# A minibinder on the helical face of a Pseudomonas response regulator

The binder covers a patch of helices and connecting loops on a DNA-binding response regulator from an unclassified Pseudomonas. The patch is largely hydrophobic in the middle, with polar and charged side chains around the rim. All the structures here are computer models, and the effects on binding are predicted from them rather than measured.

Target: MQEREHTRKRPGRTTPREFEVLKLVLLGYSNKDIAQQLGISDYTARDHVSALLKKNQVKNRAQLIALHVSGSRKKKLEHPYI

Starting binder: MDDDDDDRDDMIQLAEIVIELIRSGESREEAETLARTAKIWAKRNDDEYIEEMVEKLERLLSS

A model of the two together, with the target as the first chain:
């Protein structure tokens, strides 16, 4: 039984570093590229991406990217009249 | 549960989303942004297969 499964999956708000990582993910950067761009280790970059996946409740990078590109622009099907 | 979160597999899935957007005729700008994202990844990772696939998608989007 996994009663404490993934206690580190309690998402908080996106940190400034995680936000920088998100921007690079949206530009198509790999974990290695993100690490090089931000001056951090590959491990740290991968950890930030993993945290972003958990906080956005998506399973992979493609879903993360699509969520932030398509969802923010197309989520409004306004139908204000009756 | 899925330990197969390969960056390459993720970019292939992104290209599939672009294909769906092209076929539906919806959100051309979003399709272009997603395609560009996958292309940049492919170039940085020297992935010629994904790069060629995305370039074909970009040509479809620009026609």
């Amino acid at each position: 039984m996994q009663e404490r499964e993934h206690t580190r999956k309690r998402p908080g708000r996106t940190t400034p570093r995680e936000f920088e990582v998100l921007k690079l993910v949206l530009l198509g950067y790999s974990n290695k590229d993100i690490a090089q761009q931000l001056g951090i280790s590959d491990y740290t970059a991968r950890d930030h991406v993993s945290a972003l996946l958990k906080k956005n409740q998506v399973k992979n990078r493609a879903q993360l990217i699509a969520l932030h590109v398509s969802g923010s622009r197309k989520k409004k099907l306004e139908h204000p009249y009756i | 549960m899925d330990d197969d979160d390969d960056d390459r597999d993720d970019m292939i899935q992104l290209a599939e989303i672009v294909i769906e957007l092209i076929r539906s005729g919806e959100s051309r700008e979003e399709a272009e942004t997603l395609a560009r994202t996958a292309k940049i990844w492919a170039k940085r990772n020297d992935d010629e297969y994904i790069e060629e696939m995305v370039e074909k998608l970009e040509r479809l989007l620009s026609s």

The binder's first helix runs past the target's Asn60, Arg61 and Ala62. Its second lies across the target's Ile65, Ala66 and Val69 and reaches the stretch from Leu26 to Asp33. Every mutation is in the binder, and each mutant is compared with the parent sequence, meaning the best design so far.

## The first helix and the rim around target Arg61

With Gln13Trp + Asn45His, the binder is expected to bind less strongly. Its Gln13 hydrogen-bonds to target Asn60 and rests against Ala62, while its Asn45 only grazes target Ser30. The mutant cannot be placed reliably, so a lost hydrogen bond is only a possible cause.

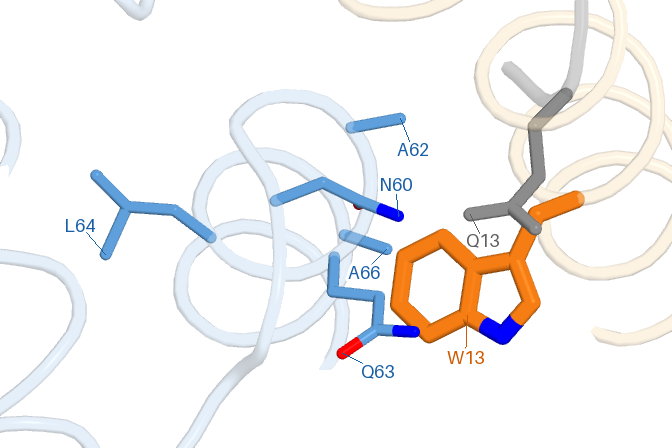
Gln13Trp beside target Asn60 and Ala62, with the old side chain gray, the new one orange and target residues blue. Here and below, any dashes link polar atoms that lie close in one sampled model; the discussion ignores those that don't recur across predictions.

According to the prediction, Asp7Val + Glu26Gly + Arg44Lys binds worse than the parent sequence. Valine cannot keep Asp7's salt bridge to target Arg61, and lysine may not reproduce Arg44's hydrogen bond to target Tyr29. Binder Glu26, in a loop, has no lasting contact to lose. No clear binding mode emerges.

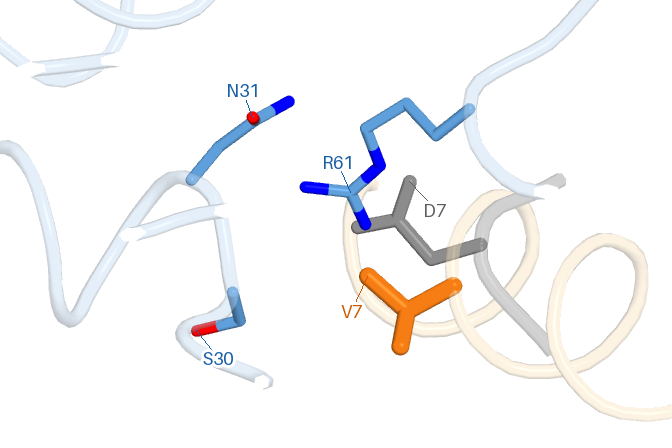
Asp7Val with target Ser30, Asn31 and Arg61.

The model says Asp7Asn alone weakens the interface, and it leaves the binder's position uncertain. Asparagine is nearly the size of aspartate but neutral, which suggests that the charge facing target Arg61 matters.

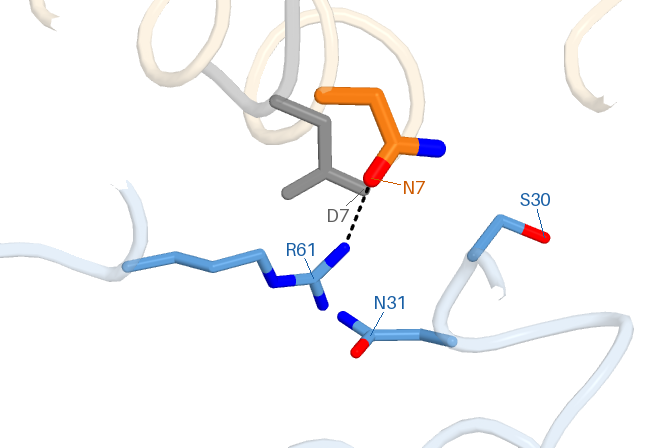
Asp7Asn with target Ser30, Asn31 and Arg61.

Met11Tyr + Asn45Tyr makes predicted binding weaker. Rigid rings replace the flexible methionine lying against target Arg61 and the asparagine near target Ser30. Without a dependable structure, neither can be singled out.

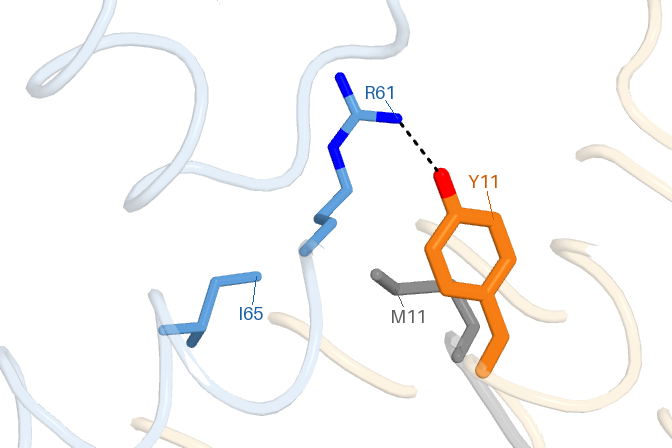
Met11Tyr near target Arg61 and Ile65.

Computed affinity following Asp5Leu + Asp10Asn turns out lower. Binder Asp5 has no steady partner, whereas Asp10 leans on target Arg61 and hydrogen-bonds to its backbone. Removing acids near that arginine may be costly, though the mutant's contacts are unresolved.

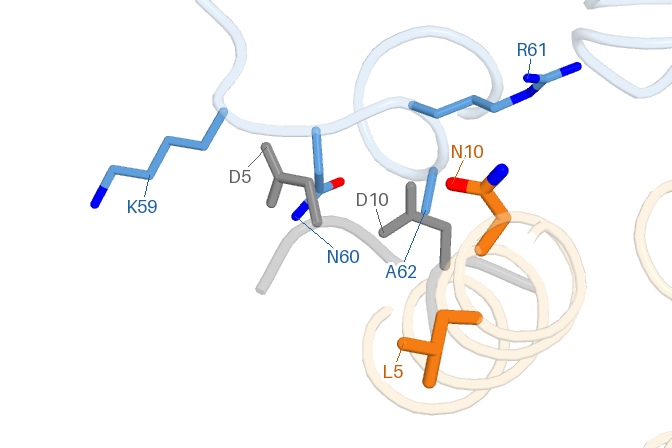
Asp5Leu + Asp10Asn with target Lys59, Asn60, Arg61 and Ala62.

## The second helix and the surface around target Ile65

If the binder carries Gln13Ser + Leu34Trp, it is predicted to bind less strongly. Its Leu34 sits on target Ile65, Ala66 and Val69, where tryptophan may be too bulky, and serine may fall short of target Asn60. There is no convincing placement to check either idea against.

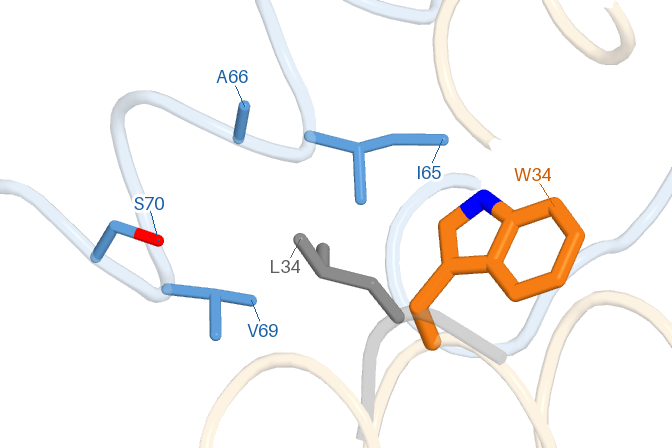
Leu34Trp, laid onto the earlier design's pose, with target Ile65, Ala66 and Val69.

The prediction has Asp10Leu + Glu26Asp + Leu34Ala binding worse than the parent sequence, again without a settled orientation. Leucine cannot make Asp10's hydrogen bond to the target backbone, and alanine offers the hydrophobic patch much less surface than Leu34. Either loss could contribute.

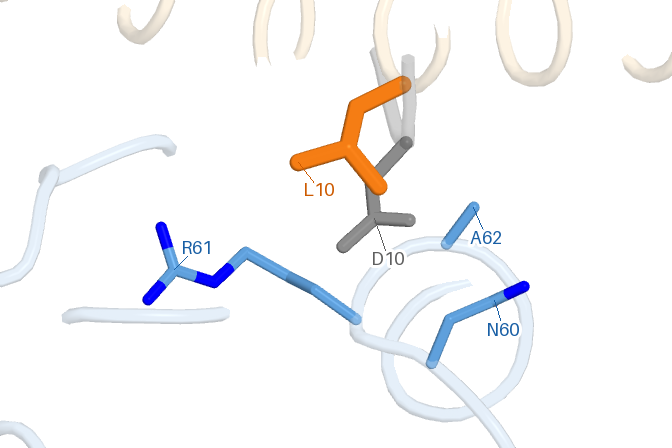
Asp10Leu, laid onto the earlier design's pose, with target Asn60, Arg61 and Ala62.

In the model, Thr37Ile + Ile40Val greatly strengthens the interface, and this mutant becomes the parent sequence. Binder Thr37 hydrogen-bonds to the backbone of target Leu26 and touches Ile65; isoleucine gives up the bond and packs against both residues. Binder Ile40 rests on target Leu27, while the smaller valine only brushes Leu27 and Gly28. Binder Arg44 also loses its hydrogen bond to target Tyr29. Better hydrophobic burial at position 37 plausibly outweighs these losses, but neither mutation is tested alone.

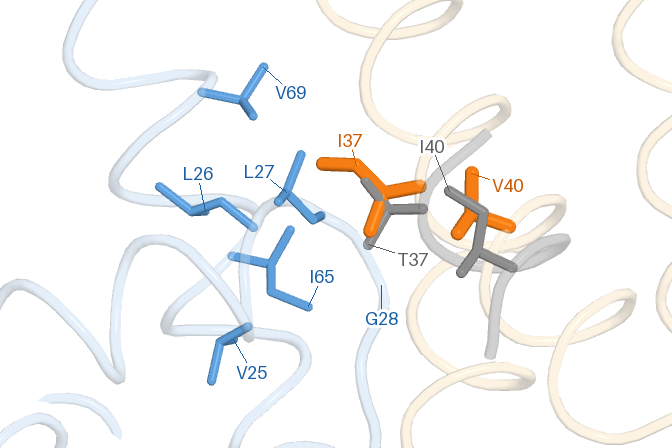
Thr37Ile + Ile40Val with target Leu26, Leu27, Gly28 and Ile65.

## Both helices, from target Leu26 to Ala66

Asp10Glu + Val40Gln makes modelled binding weaker. Glutamate keeps the packing against target Arg61 and adds a salt bridge to it, and binder Asp4 gains one to target Lys32. Glutamine, like valine, merely skims the surface around target Leu27. These contacts do not explain the decline.

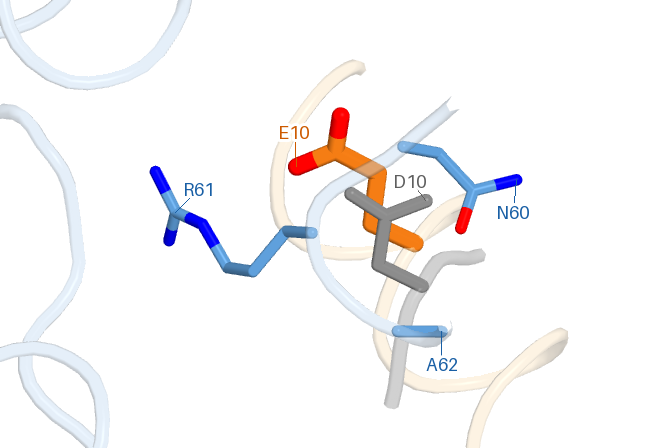
Asp10Glu with target Asn60, Arg61 and Ala62.

Predicted affinity after Leu14Val + Glu26Tyr + Val40His comes out far lower, with no trustworthy structure. Binder Leu14 packs against target Ala62 and Ile65, which valine may not reach, and histidine may crowd target Leu27 and Gly28. The tyrosine replaces a loop residue with no stable contact.

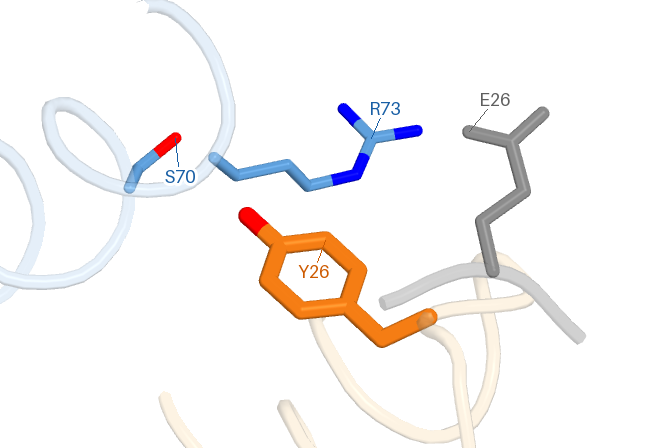
Glu26Tyr, laid onto the earlier design's pose, with target Ser70 and Arg73.

Given Asp10Trp + Gln13Val, the binder is expected to bind far less strongly. A large ring replaces the acid beside target Arg61, and valine cannot keep Gln13's hydrogen bond to target Asn60. The pair probably suits this polar rim poorly, though the model cannot say where the mutant sits.

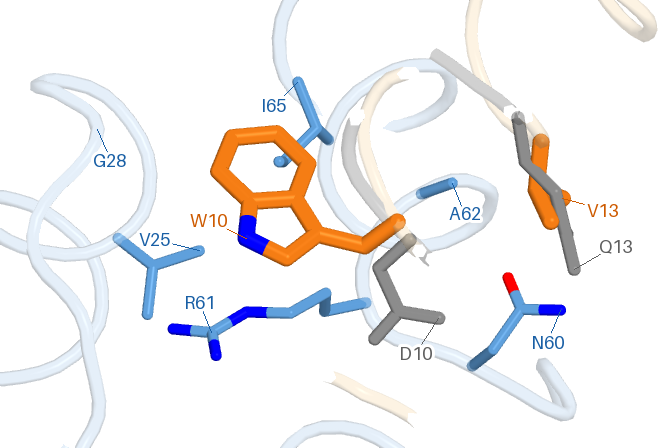
Asp10Trp + Gln13Val with target Asn60, Arg61, Ala62 and Ile65.

By the prediction, Met1Pro + Asp7Glu + Ile17Tyr binds far better than the parent sequence, and all three mutations are carried forward. Binder Glu7 keeps aspartate's salt bridge to target Arg61 and its hydrogen bond to the backbone of target Asn31. Longer by a methylene, it also packs against target Ser30, Asn31 and Arg61 and makes a further hydrogen bond to Asn31.

Binder Tyr17 settles on target Ala66, which isoleucine hardly reaches, while position 1 stays free. Elsewhere, binder Asp10 now meets target Asn60 and binder Val40 meets target Gly28, though binder Leu34 leaves target Ala66. Glu7 and Tyr17 look the likeliest contributors, in unknown shares.

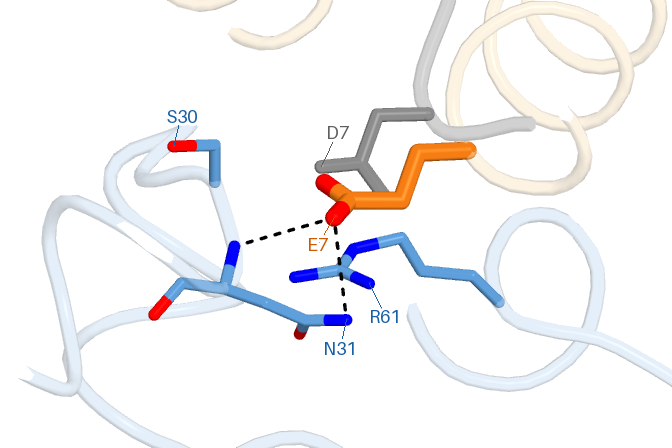
Asp7Glu with target Ser30, Asn31 and Arg61.

The model says Met11Tyr + Gln13Ile leaves the interface about as strong, so the parent sequence stays. Tyrosine keeps methionine's contact with target Arg61 and adds Ile65. Isoleucine trades the hydrogen bond to target Asn60 for packing on Ala62, and binder Asp10 slips off target Asn60. Gains and losses may cancel; in this background, at least, the Gln13 hydrogen bond seems replaceable.

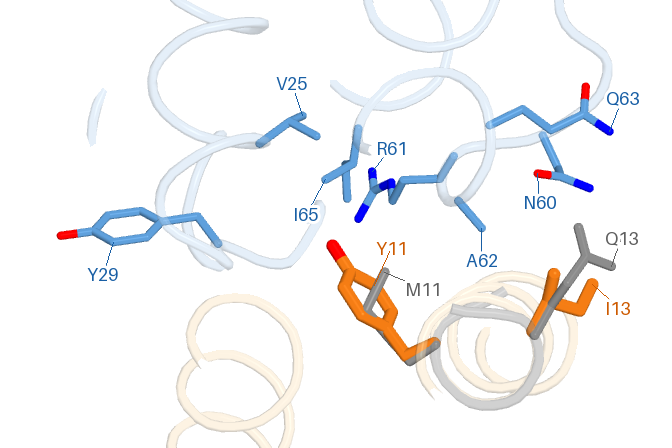
Met11Tyr + Gln13Ile with target Asn60, Arg61, Ala62 and Ile65.

## The third helix and the length of the first

Glu51Leu makes predicted binding essentially no different and is not kept. The position lies on the binder's third helix, where neither side chain steadily engages the target.

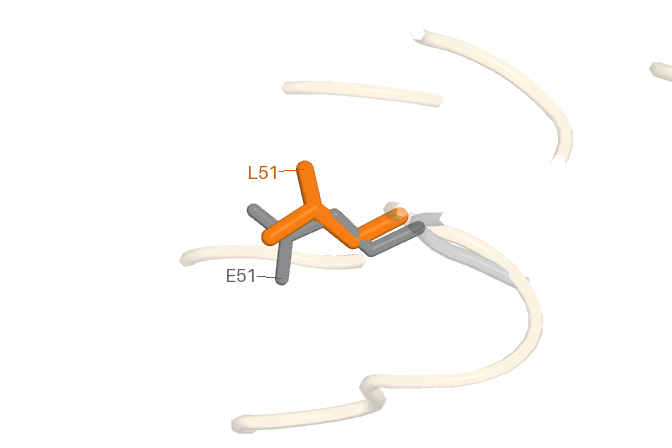
Glu51Leu, with no target residue close enough to be drawn.

Computed affinity following Asp6Gln turns out higher, and the mutation joins the parent sequence. Neither residue at this first-helix position holds a contact with the target, so the contacts leave the gain unexplained.

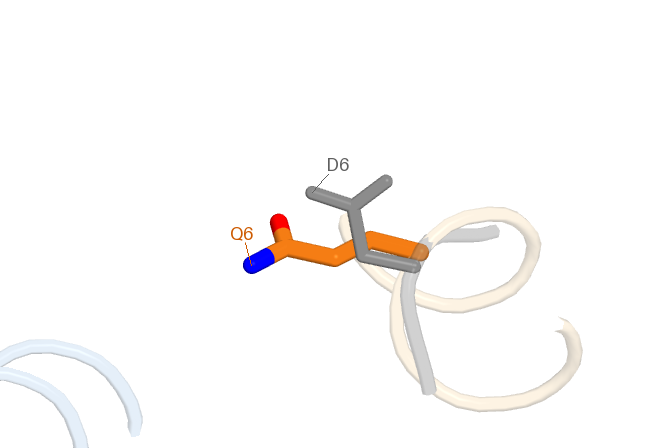
Asp6Gln, with no target residue near enough to be shown.

With Glu7His + Tyr17Phe, the binder is predicted to bind far less strongly and has no well-defined position. Histidine removes the charge that Glu7 presents to target Arg61, and phenylalanine removes the hydroxyl from the ring lying on target Ala66. The Asp7Asn result points toward the lost acid, although a role for the hydroxyl cannot be excluded.

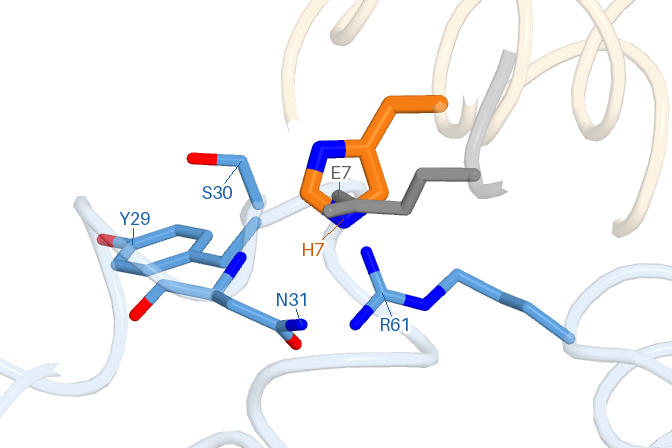
Glu7His with target Tyr29, Ser30, Asn31 and Arg61.

## The whole interface

The best design carries Met1Pro + Asp6Gln + Asp7Glu + Ile17Tyr + Thr37Ile + Ile40Val and is predicted to bind far better than the starting binder, through a confidently modelled interface.

Final binder: PDDDDQERDDMIQLAEYVIELIRSGESREEAETLARIAKVWAKRNDDEYIEEMVEKLERLLSS

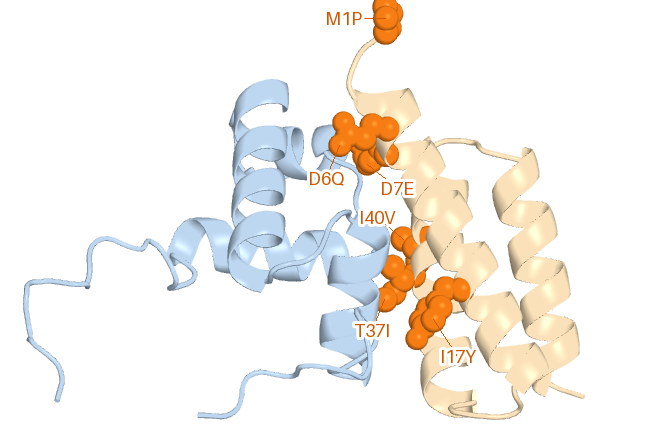
The final complex, with the target pale blue, the binder pale orange and side chains that differ from the start as orange spheres.

In the centre, the predictions favor hydrophobic side chains of moderate size. Binder Met11, Leu14, Leu34 and Ile37 surround target Ile65, flanked by Tyr17 on target Ala66 and Thr33 on target Val69. The binder's small Val40 and aromatic Trp41 cover target Gly28.

At the rim, they favor an acid at binder position 7, with glutamate reaching both Arg61 and Asn31 of the target, and aspartate at position 10 against the backbone of that arginine. The binder's other polar contacts pair Asp3 with target Arg46, Gln13 with target Asn60, Glu30 with target Ser70 and Arg44 with target Asp33.

The clearest thing to avoid is losing the negative charge at binder position 7. The predictions also lean against replacing Asp10, shortening Leu14, making Leu34 much larger or smaller, and putting a larger polar residue at position 40, though each of those changes is seen only alongside other mutations.